Editing a minibinder against lactate dehydrogenase

The target is lactate dehydrogenase from Hymenobacteraceae: MKVIAYGIRPSEKGLLAQANHKKHEITLISNPLSAETAFYAQGKEAVIVFAPSGVSGHALKVLAALGIRFIATRFDGPGPGSPGKGTAARLGILWANVTVPSTPGQAPSLEDLQRAAAQTIRQLDDWQLLA

The starting binder is: QEFIKNKNFTIETLEKLVAEIEKMAEKASPRIRKKVKFAAEQLREMEKNSVDDELYEAMYQALIALFELIKKEQQ

Predicted starting complex, target first:
């Protein structure tokens, strides 16, 4: 499946690539997803968002117009929900959150990040069956 | 696909690709022409930001995908 990941930190690029094992065509960029950067998803089927603040409605409309069918978010920890999920549902975009378990006040362990990367790839695998 | 093989591309190479896409889209639907205008605007915004090899390649892939979309609609 053709995928783009937005806002990925350098320390996580290798983890996602290792979990993917060349299965999906994943383009990685450090730039956050916005209405301005959404064009980079042209020709992709799925988006991974490494962002603390969710996804704006304008960015979602651009992604929908580009034919994006699937969005996976990282760092949607316990809280009031994922900004943009409702709009994505109305646009026919399937949405999944991959949560990284962590100790408050500490960065996630390498093992936690590896597990989250594997969960993200499993989500892409499940969606590829629908594509 | 020559553009994918030359990883030392400059922003100039992307500008040439946009110009080719604009030329090919002259007879395209209003929706496709709007997408092409948006692509040109995004390339100009890219020039204002820090550009690394990953962002450059991501823009190149997006432009190639747009090129293929236009080609399919004109069959």
């Amino acid at each position: 499946m053709k995928v783009i990941a937005y806002g990925i930190r350098p320390s996580e690029k290798g983890l996602l690539a290792q979990a993917n094992h060349k299965k999906h065509e994943i383009t990685l960029i450090s730039n956050p997803l916005s209405a301005e950067t959404a064009f980079y998803a042209q020709g992709k089927e799925a988006v991974i968002v490494f962002a603390p603040s969710g996804v704006s409605g304008h960015a979602l409309k651009v992604l929908a117009a580009l034919g994006i069918r699937f969005i996976a978010t990282r760092f949607d920890g316990p809280g009031p929900g994922s900004p943009g999920k409702g709009t994505a549902a109305r646009l026919g975009i399937l949405w999944a959150n991959v949560t990284v378990p962590s100790t408050p006040g500490q960065a996630p362990s390498l093992e936690d990040l590896q597990r989250a990367a594997a969960q993200t790839i499993r989500q892409l695998d499940d969606w590829q069956l629908l594509a | 696909q020559e553009f994918i093989k030359n990883k030392n591309f400059t922003i100039e190479t992307l500008e040439k690709l946009v110009a080719e896409i604009e030329k090919m889209a002259e007879k395209a639907s209003p929706r496709i022409r709007k997408k092409v205008k948006f692509a040109a605007e995004q390339l100009r915004e890219m020039e204002k930001n820090s550009v690394d090899d990953e962002l450059y390649e991501a823009m190149y892939q997006a432009l190639i995908a747009l090129f293929e979309l236009i080609k399919k609609e004109q069959q």

All structures and binding effects here are computer predictions, not measurements.

What happens when the binder's glutamine 42 changes to glutamate and alanine 62 to isoleucine? The glutamine touches target Glu36 and Phe39, the alanine target Phe39 and Tyr40.

Result: Predicted binding is greatly reduced, and no reliable pose emerges. Isoleucine may be too bulky beside those rings, though the added charge could also matter.

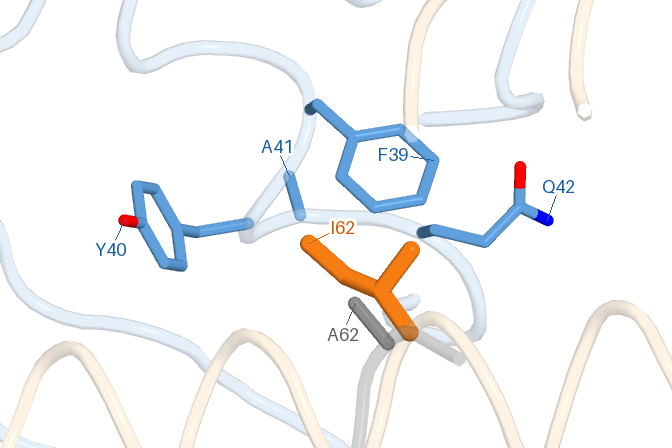
Alanine 62 to isoleucine, overlaid on the earlier pose, with the old side chain gray, the new one orange, and target residues including Phe39 and Tyr40 blue. Dashes in these pictures mark polar contacts in a single prediction; the text counts only contacts that most of the models share.

What about binder glutamine 42 to leucine with leucine 55 to glutamine? The original glutamine meets target Glu36 and Phe39; the original leucine meets target Ile29, Asn31 and Tyr40.

Result: This pair sharply reduces predicted binding. Without a trustworthy pose, contacts cannot explain why.

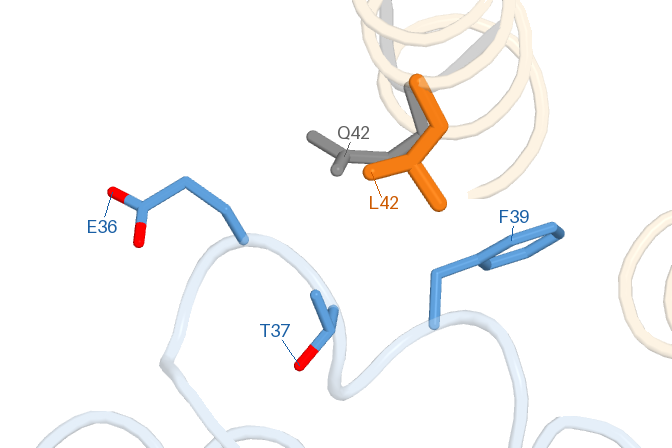
Glutamine 42 to leucine, overlaid near target Glu36 and Phe39.

How does the binder fare with glutamine 61 to glutamate and leucine 63 to tyrosine? The glutamine hydrogen-bonds to target Thr27 and Lys44, and the leucine rests against target Phe39.

Result: Predicted binding is much reduced, and the binder's placement is uncertain. Tyrosine may crowd target Phe39, but neither edit is tested alone.

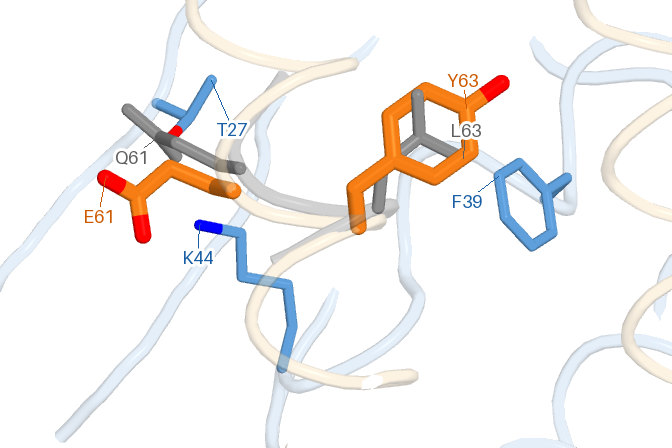
Glutamine 61 to glutamate and leucine 63 to tyrosine, overlaid near target Thr27, Phe39 and Lys44.

What follows from binder lysine 35 to isoleucine and glutamine 42 to leucine? The lysine hydrogen-bonds to the backbone of target Ala65, while the glutamine contacts target Glu36 and Phe39.

Result: The variant has greatly reduced predicted binding and no dependable pose. Isoleucine's side chain cannot donate a hydrogen bond, which may contribute.

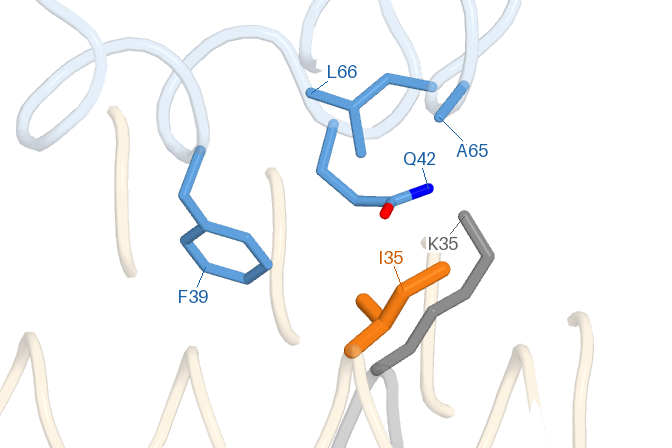
Lysine 35 to isoleucine, overlaid near target Ala65 and Leu66.

What if binder leucine 55 goes to alanine and alanine 62 to valine? The leucine lies against target Ile29, Asn31 and Tyr40, the original alanine against target Phe39 and Tyr40.

Result: Predicted binding is strongly reduced, with no convincing pose. The pair plausibly leaves a gap at one position and overfills the other.

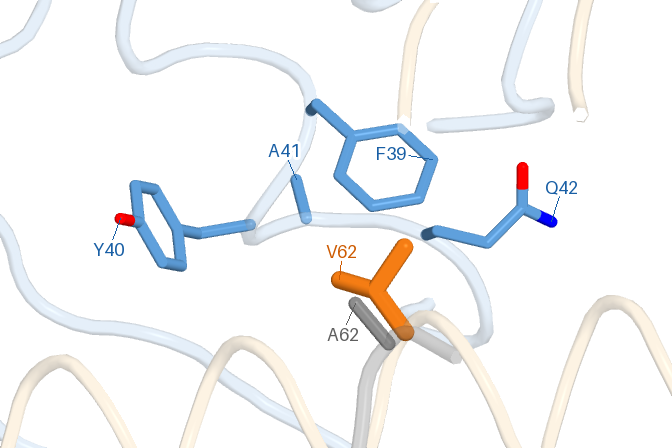
Alanine 62 to valine, overlaid near target Phe39 and Tyr40.

What is the effect of binder alanine 39 to isoleucine and glutamate 54 to arginine? The alanine touches target Phe39, and the glutamate forms a salt bridge with target Lys13.

Result: Predicted binding is heavily reduced, and the pose is unresolved. Arginine probably turns attraction into repulsion, and isoleucine may not fit.

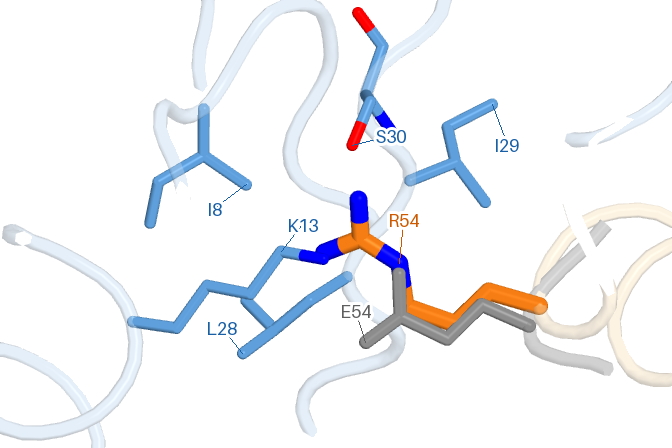
Glutamate 54 to arginine, overlaid near target Lys13.

How do binder phenylalanine 38 to alanine and leucine 55 to histidine perform? The phenylalanine meets target Phe39; the leucine meets target Ile29, Asn31 and Tyr40.

Result: They greatly reduce predicted binding. Histidine keeps those neighbors, reaches target Ser30 and hydrogen-bonds to target Asn31, but binder Ala38 makes no lasting contact. Losing the aromatic ring likely outweighs the gains.

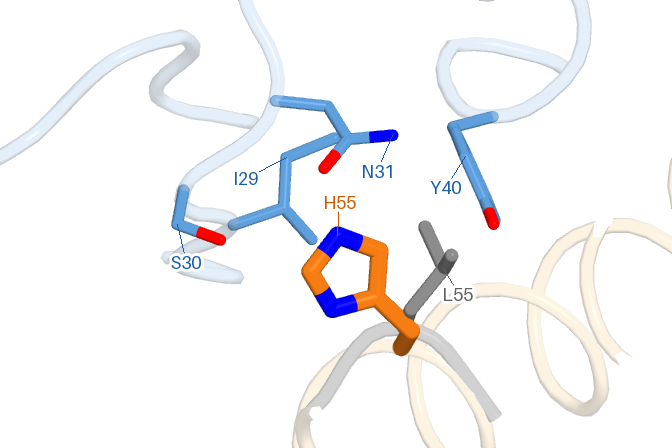
Leucine 55 to histidine beside target Ile29, Ser30, Asn31 and Tyr40.

What comes of binder glutamine 42 to threonine and alanine 62 to proline? Both original residues touch target Phe39, the glutamine also reaching target Glu36 and the alanine target Tyr40.

Result: Predicted binding is much reduced, without a credible pose. Proline lacks a backbone amide hydrogen and may disrupt the binder's third helix.

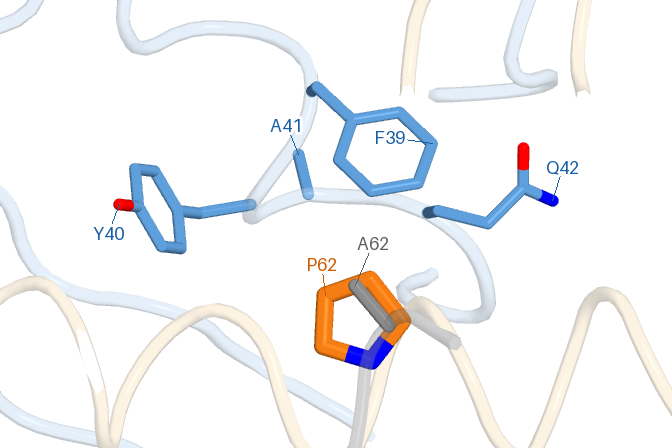
Alanine 62 to proline, overlaid near target Phe39 and Tyr40.

What happens with binder lysine 34 to phenylalanine and alanine 65 to serine? The lysine has no persistent target contact, and the alanine sits against Gln42 in a target loop.

Result: Predicted binding is improved, making this the best design so far. Serine keeps the contact and adds a hydrogen bond to target Gln42, whose amide suits a hydroxyl. Binder Phe34 makes no stable contact, but binder Lys35 now reaches target Leu66, and binder Phe38 reaches target Ala38 and Val62. Either edit could be responsible, and both carry forward.

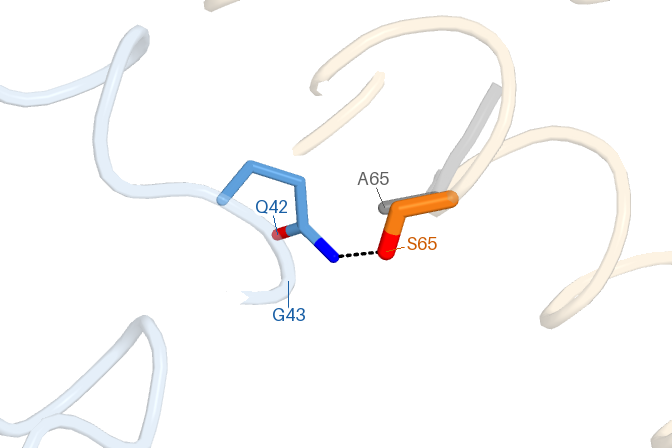
Alanine 65 to serine beside target Gln42 and Gly43.

How does this binder respond to glutamine 42 to leucine and glutamine 61 to glutamate? Binder Gln42 now touches target Phe39 and Tyr40, hydrogen-bonding to the latter. Binder Gln61 hydrogen-bonds to target Thr27 and Lys44.

Result: The pair improves predicted binding and is kept. Leucine gives up the hydrogen bond but lies against both rings, which should suit a nonpolar side chain. Glutamate retains the bond to target Thr27 and forms a salt bridge with target Lys44. Both edits appear in earlier, poorer variants, so accompanying changes seem to matter.

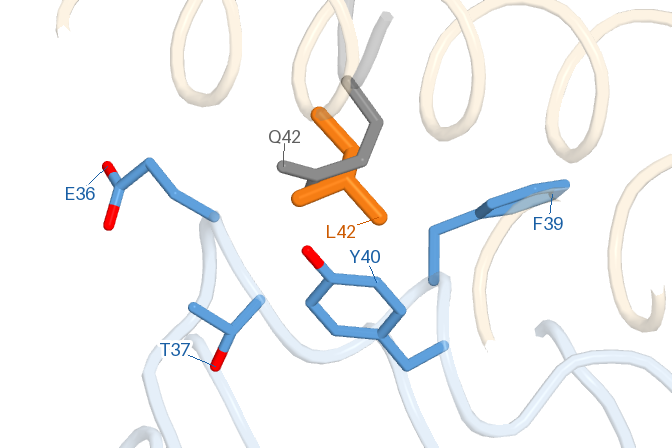
Glutamine 42 to leucine beside target Phe39 and Tyr40.

What about binder alanine 62 to glutamate and leucine 63 to proline? Both contact target Phe39, and the alanine also meets target Tyr40 and Gln42.

Result: Against the best design so far, predicted binding is greatly reduced, with no reliable pose. A buried charge and a distorted helix are both plausible causes.

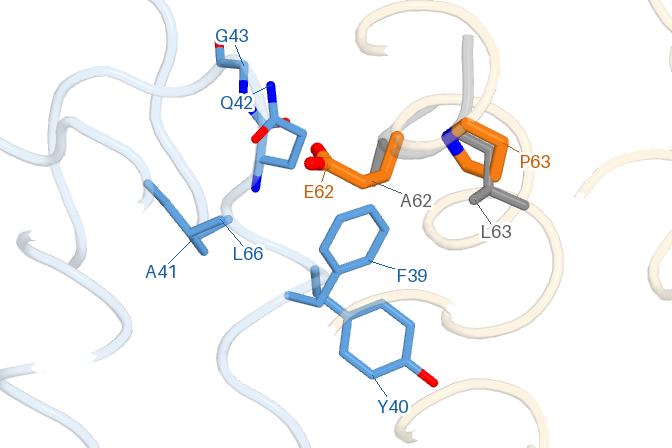
Alanine 62 to glutamate and leucine 63 to proline, overlaid near target Phe39, Tyr40 and Gln42.

What if binder leucine 55 goes to glutamine and leucine 69 to glutamate? The first touches target Ile29, Asn31 and Tyr40, while the second only grazes target Gln42.

Result: Predicted binding is improved, and both edits join the best design so far. Binder Gln55 hydrogen-bonds to target Asn31 and stays against target Tyr40. Binder Glu69 and Lys35 gain hydrogen bonds to target Gln42, although binder Glu61 loses its bond to target Thr27. Polar partners probably suit these loop amides better than leucine does.

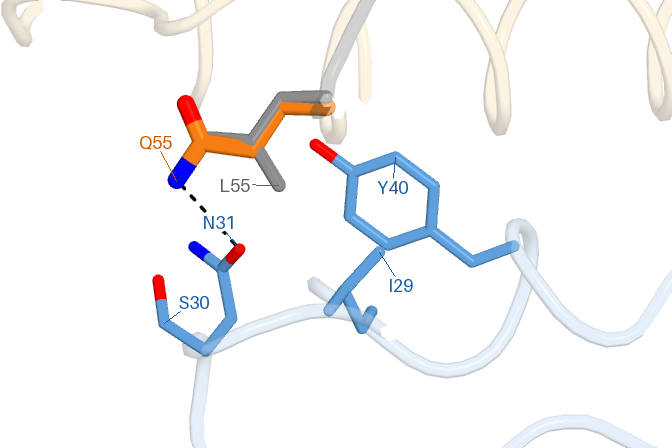
Leucine 55 to glutamine beside target Asn31 and Tyr40.

How do binder alanine 39 to valine and leucine 63 to valine fare? Both original residues rest on target Phe39.

Result: The variant shows sharply reduced predicted binding and cannot be placed with confidence. Valine branches close to the backbone, which may suit neither these helices nor the fit around the ring.

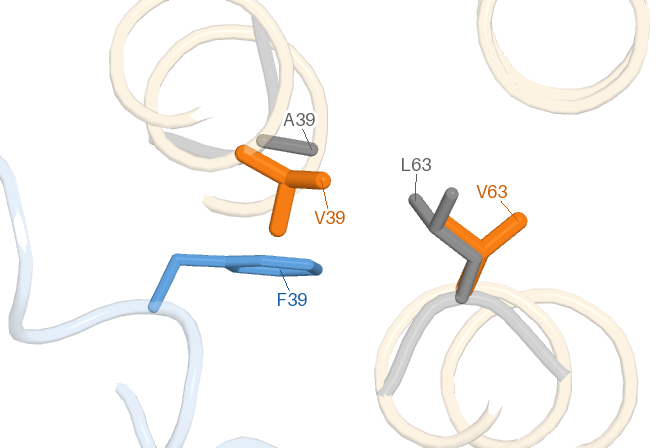
Alanine 39 to valine and leucine 63 to valine, overlaid near target Phe39.

What follows from binder leucine 42 to alanine and valine 51 to alanine? The leucine contacts target Phe39 and Tyr40; the valine, in a loop, has no regular target partner.

Result: Predicted binding is greatly reduced, and the pose shifts. Binder Ala42 touches target Phe39 and Gln42, while binder Ala51 brushes target Ala65. Alanine may be too short to hold the original arrangement against target Tyr40.

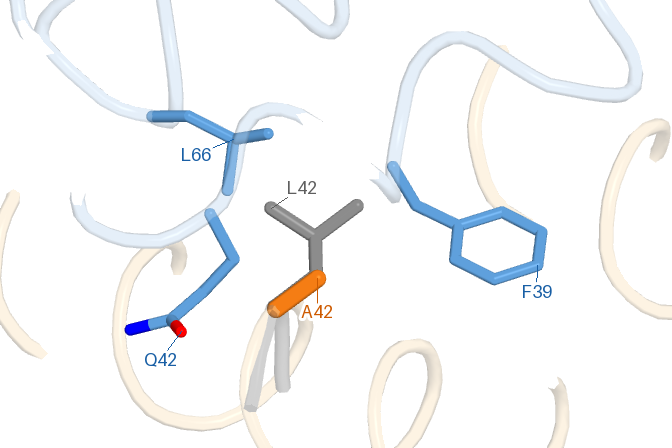
Leucine 42 to alanine near target Phe39 and Gln42, with the old binder overlaid on the new pose.

What comes of binder lysine 35 to phenylalanine and phenylalanine 38 to leucine? The lysine hydrogen-bonds to target Gln42 and touches target Leu66. The original phenylalanine meets target Phe39, Val62 and Ala65.

Result: These edits strongly reduce predicted binding, leaving no clear pose. Losing the hydrogen bond, the ring's broad contact, or both could explain it.

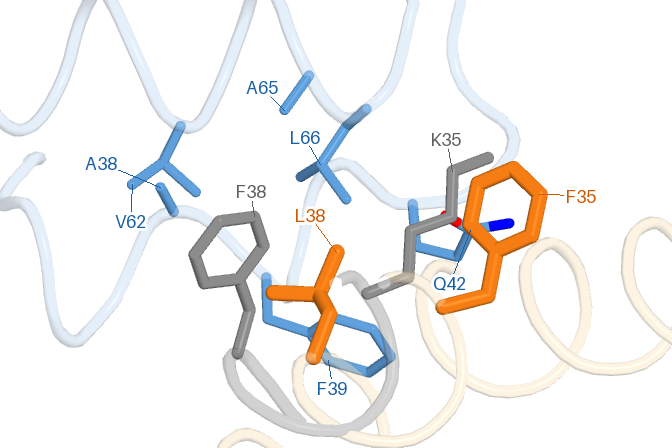
Lysine 35 to phenylalanine and phenylalanine 38 to leucine, overlaid near target Phe39, Gln42, Val62 and Leu66.

What is the effect of binder methionine 59 to phenylalanine and leucine 66 to phenylalanine? The methionine touches target Phe39 and Tyr40, the leucine target Phe39 and Gln42.

Result: Predicted binding is much reduced, and the pose is uncertain. Rigid rings may overcrowd the space around target Phe39.

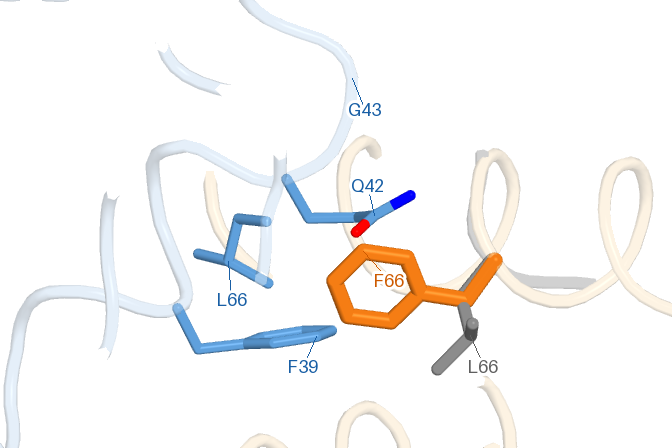
Leucine 66 to phenylalanine, overlaid near target Phe39 and Gln42.

The best design overall carries Phe34, Leu42, Gln55, Glu61, Ser65 and Glu69, and its predicted binding is greatly improved over the start: QEFIKNKNFTIETLEKLVAEIEKMAEKASPRIRFKVKFAAELLREMEKNSVDDEQYEAMYEALISLFEEIKKEQQ

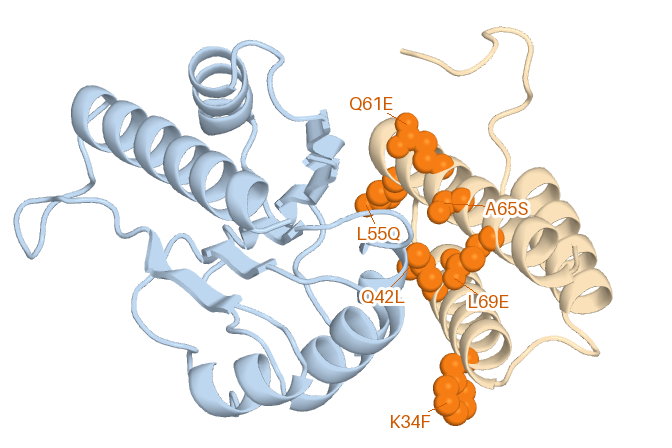
The final complex, with the target pale blue, the binder pale orange and the changed side chains as orange spheres.

The predictions favor a closely fitted nonpolar surface around target Phe39 and Tyr40. On the binder, that means aromatic Phe38, flexible Met59, leucines at 42, 63 and 66, and small alanines at 39, 58 and 62. Around this core they favor matched polar partners: binder Glu54 and Glu61 for target Lys13 and Lys44, binder Gln55 for target Asn31, and binder Lys35, Ser65 and Glu69 for target Gln42.

They disfavor enlarging binder Ala39 or Ala62, shrinking binder Phe38 or Leu42, adding rings to the core, making position 35 nonpolar, reversing the charge at 54, and putting proline in the third helix. These lessons are inferred from paired edits and depend on context: binder Leu42 and Gln55 together greatly reduce predicted binding in the starting design, yet both belong to the best one.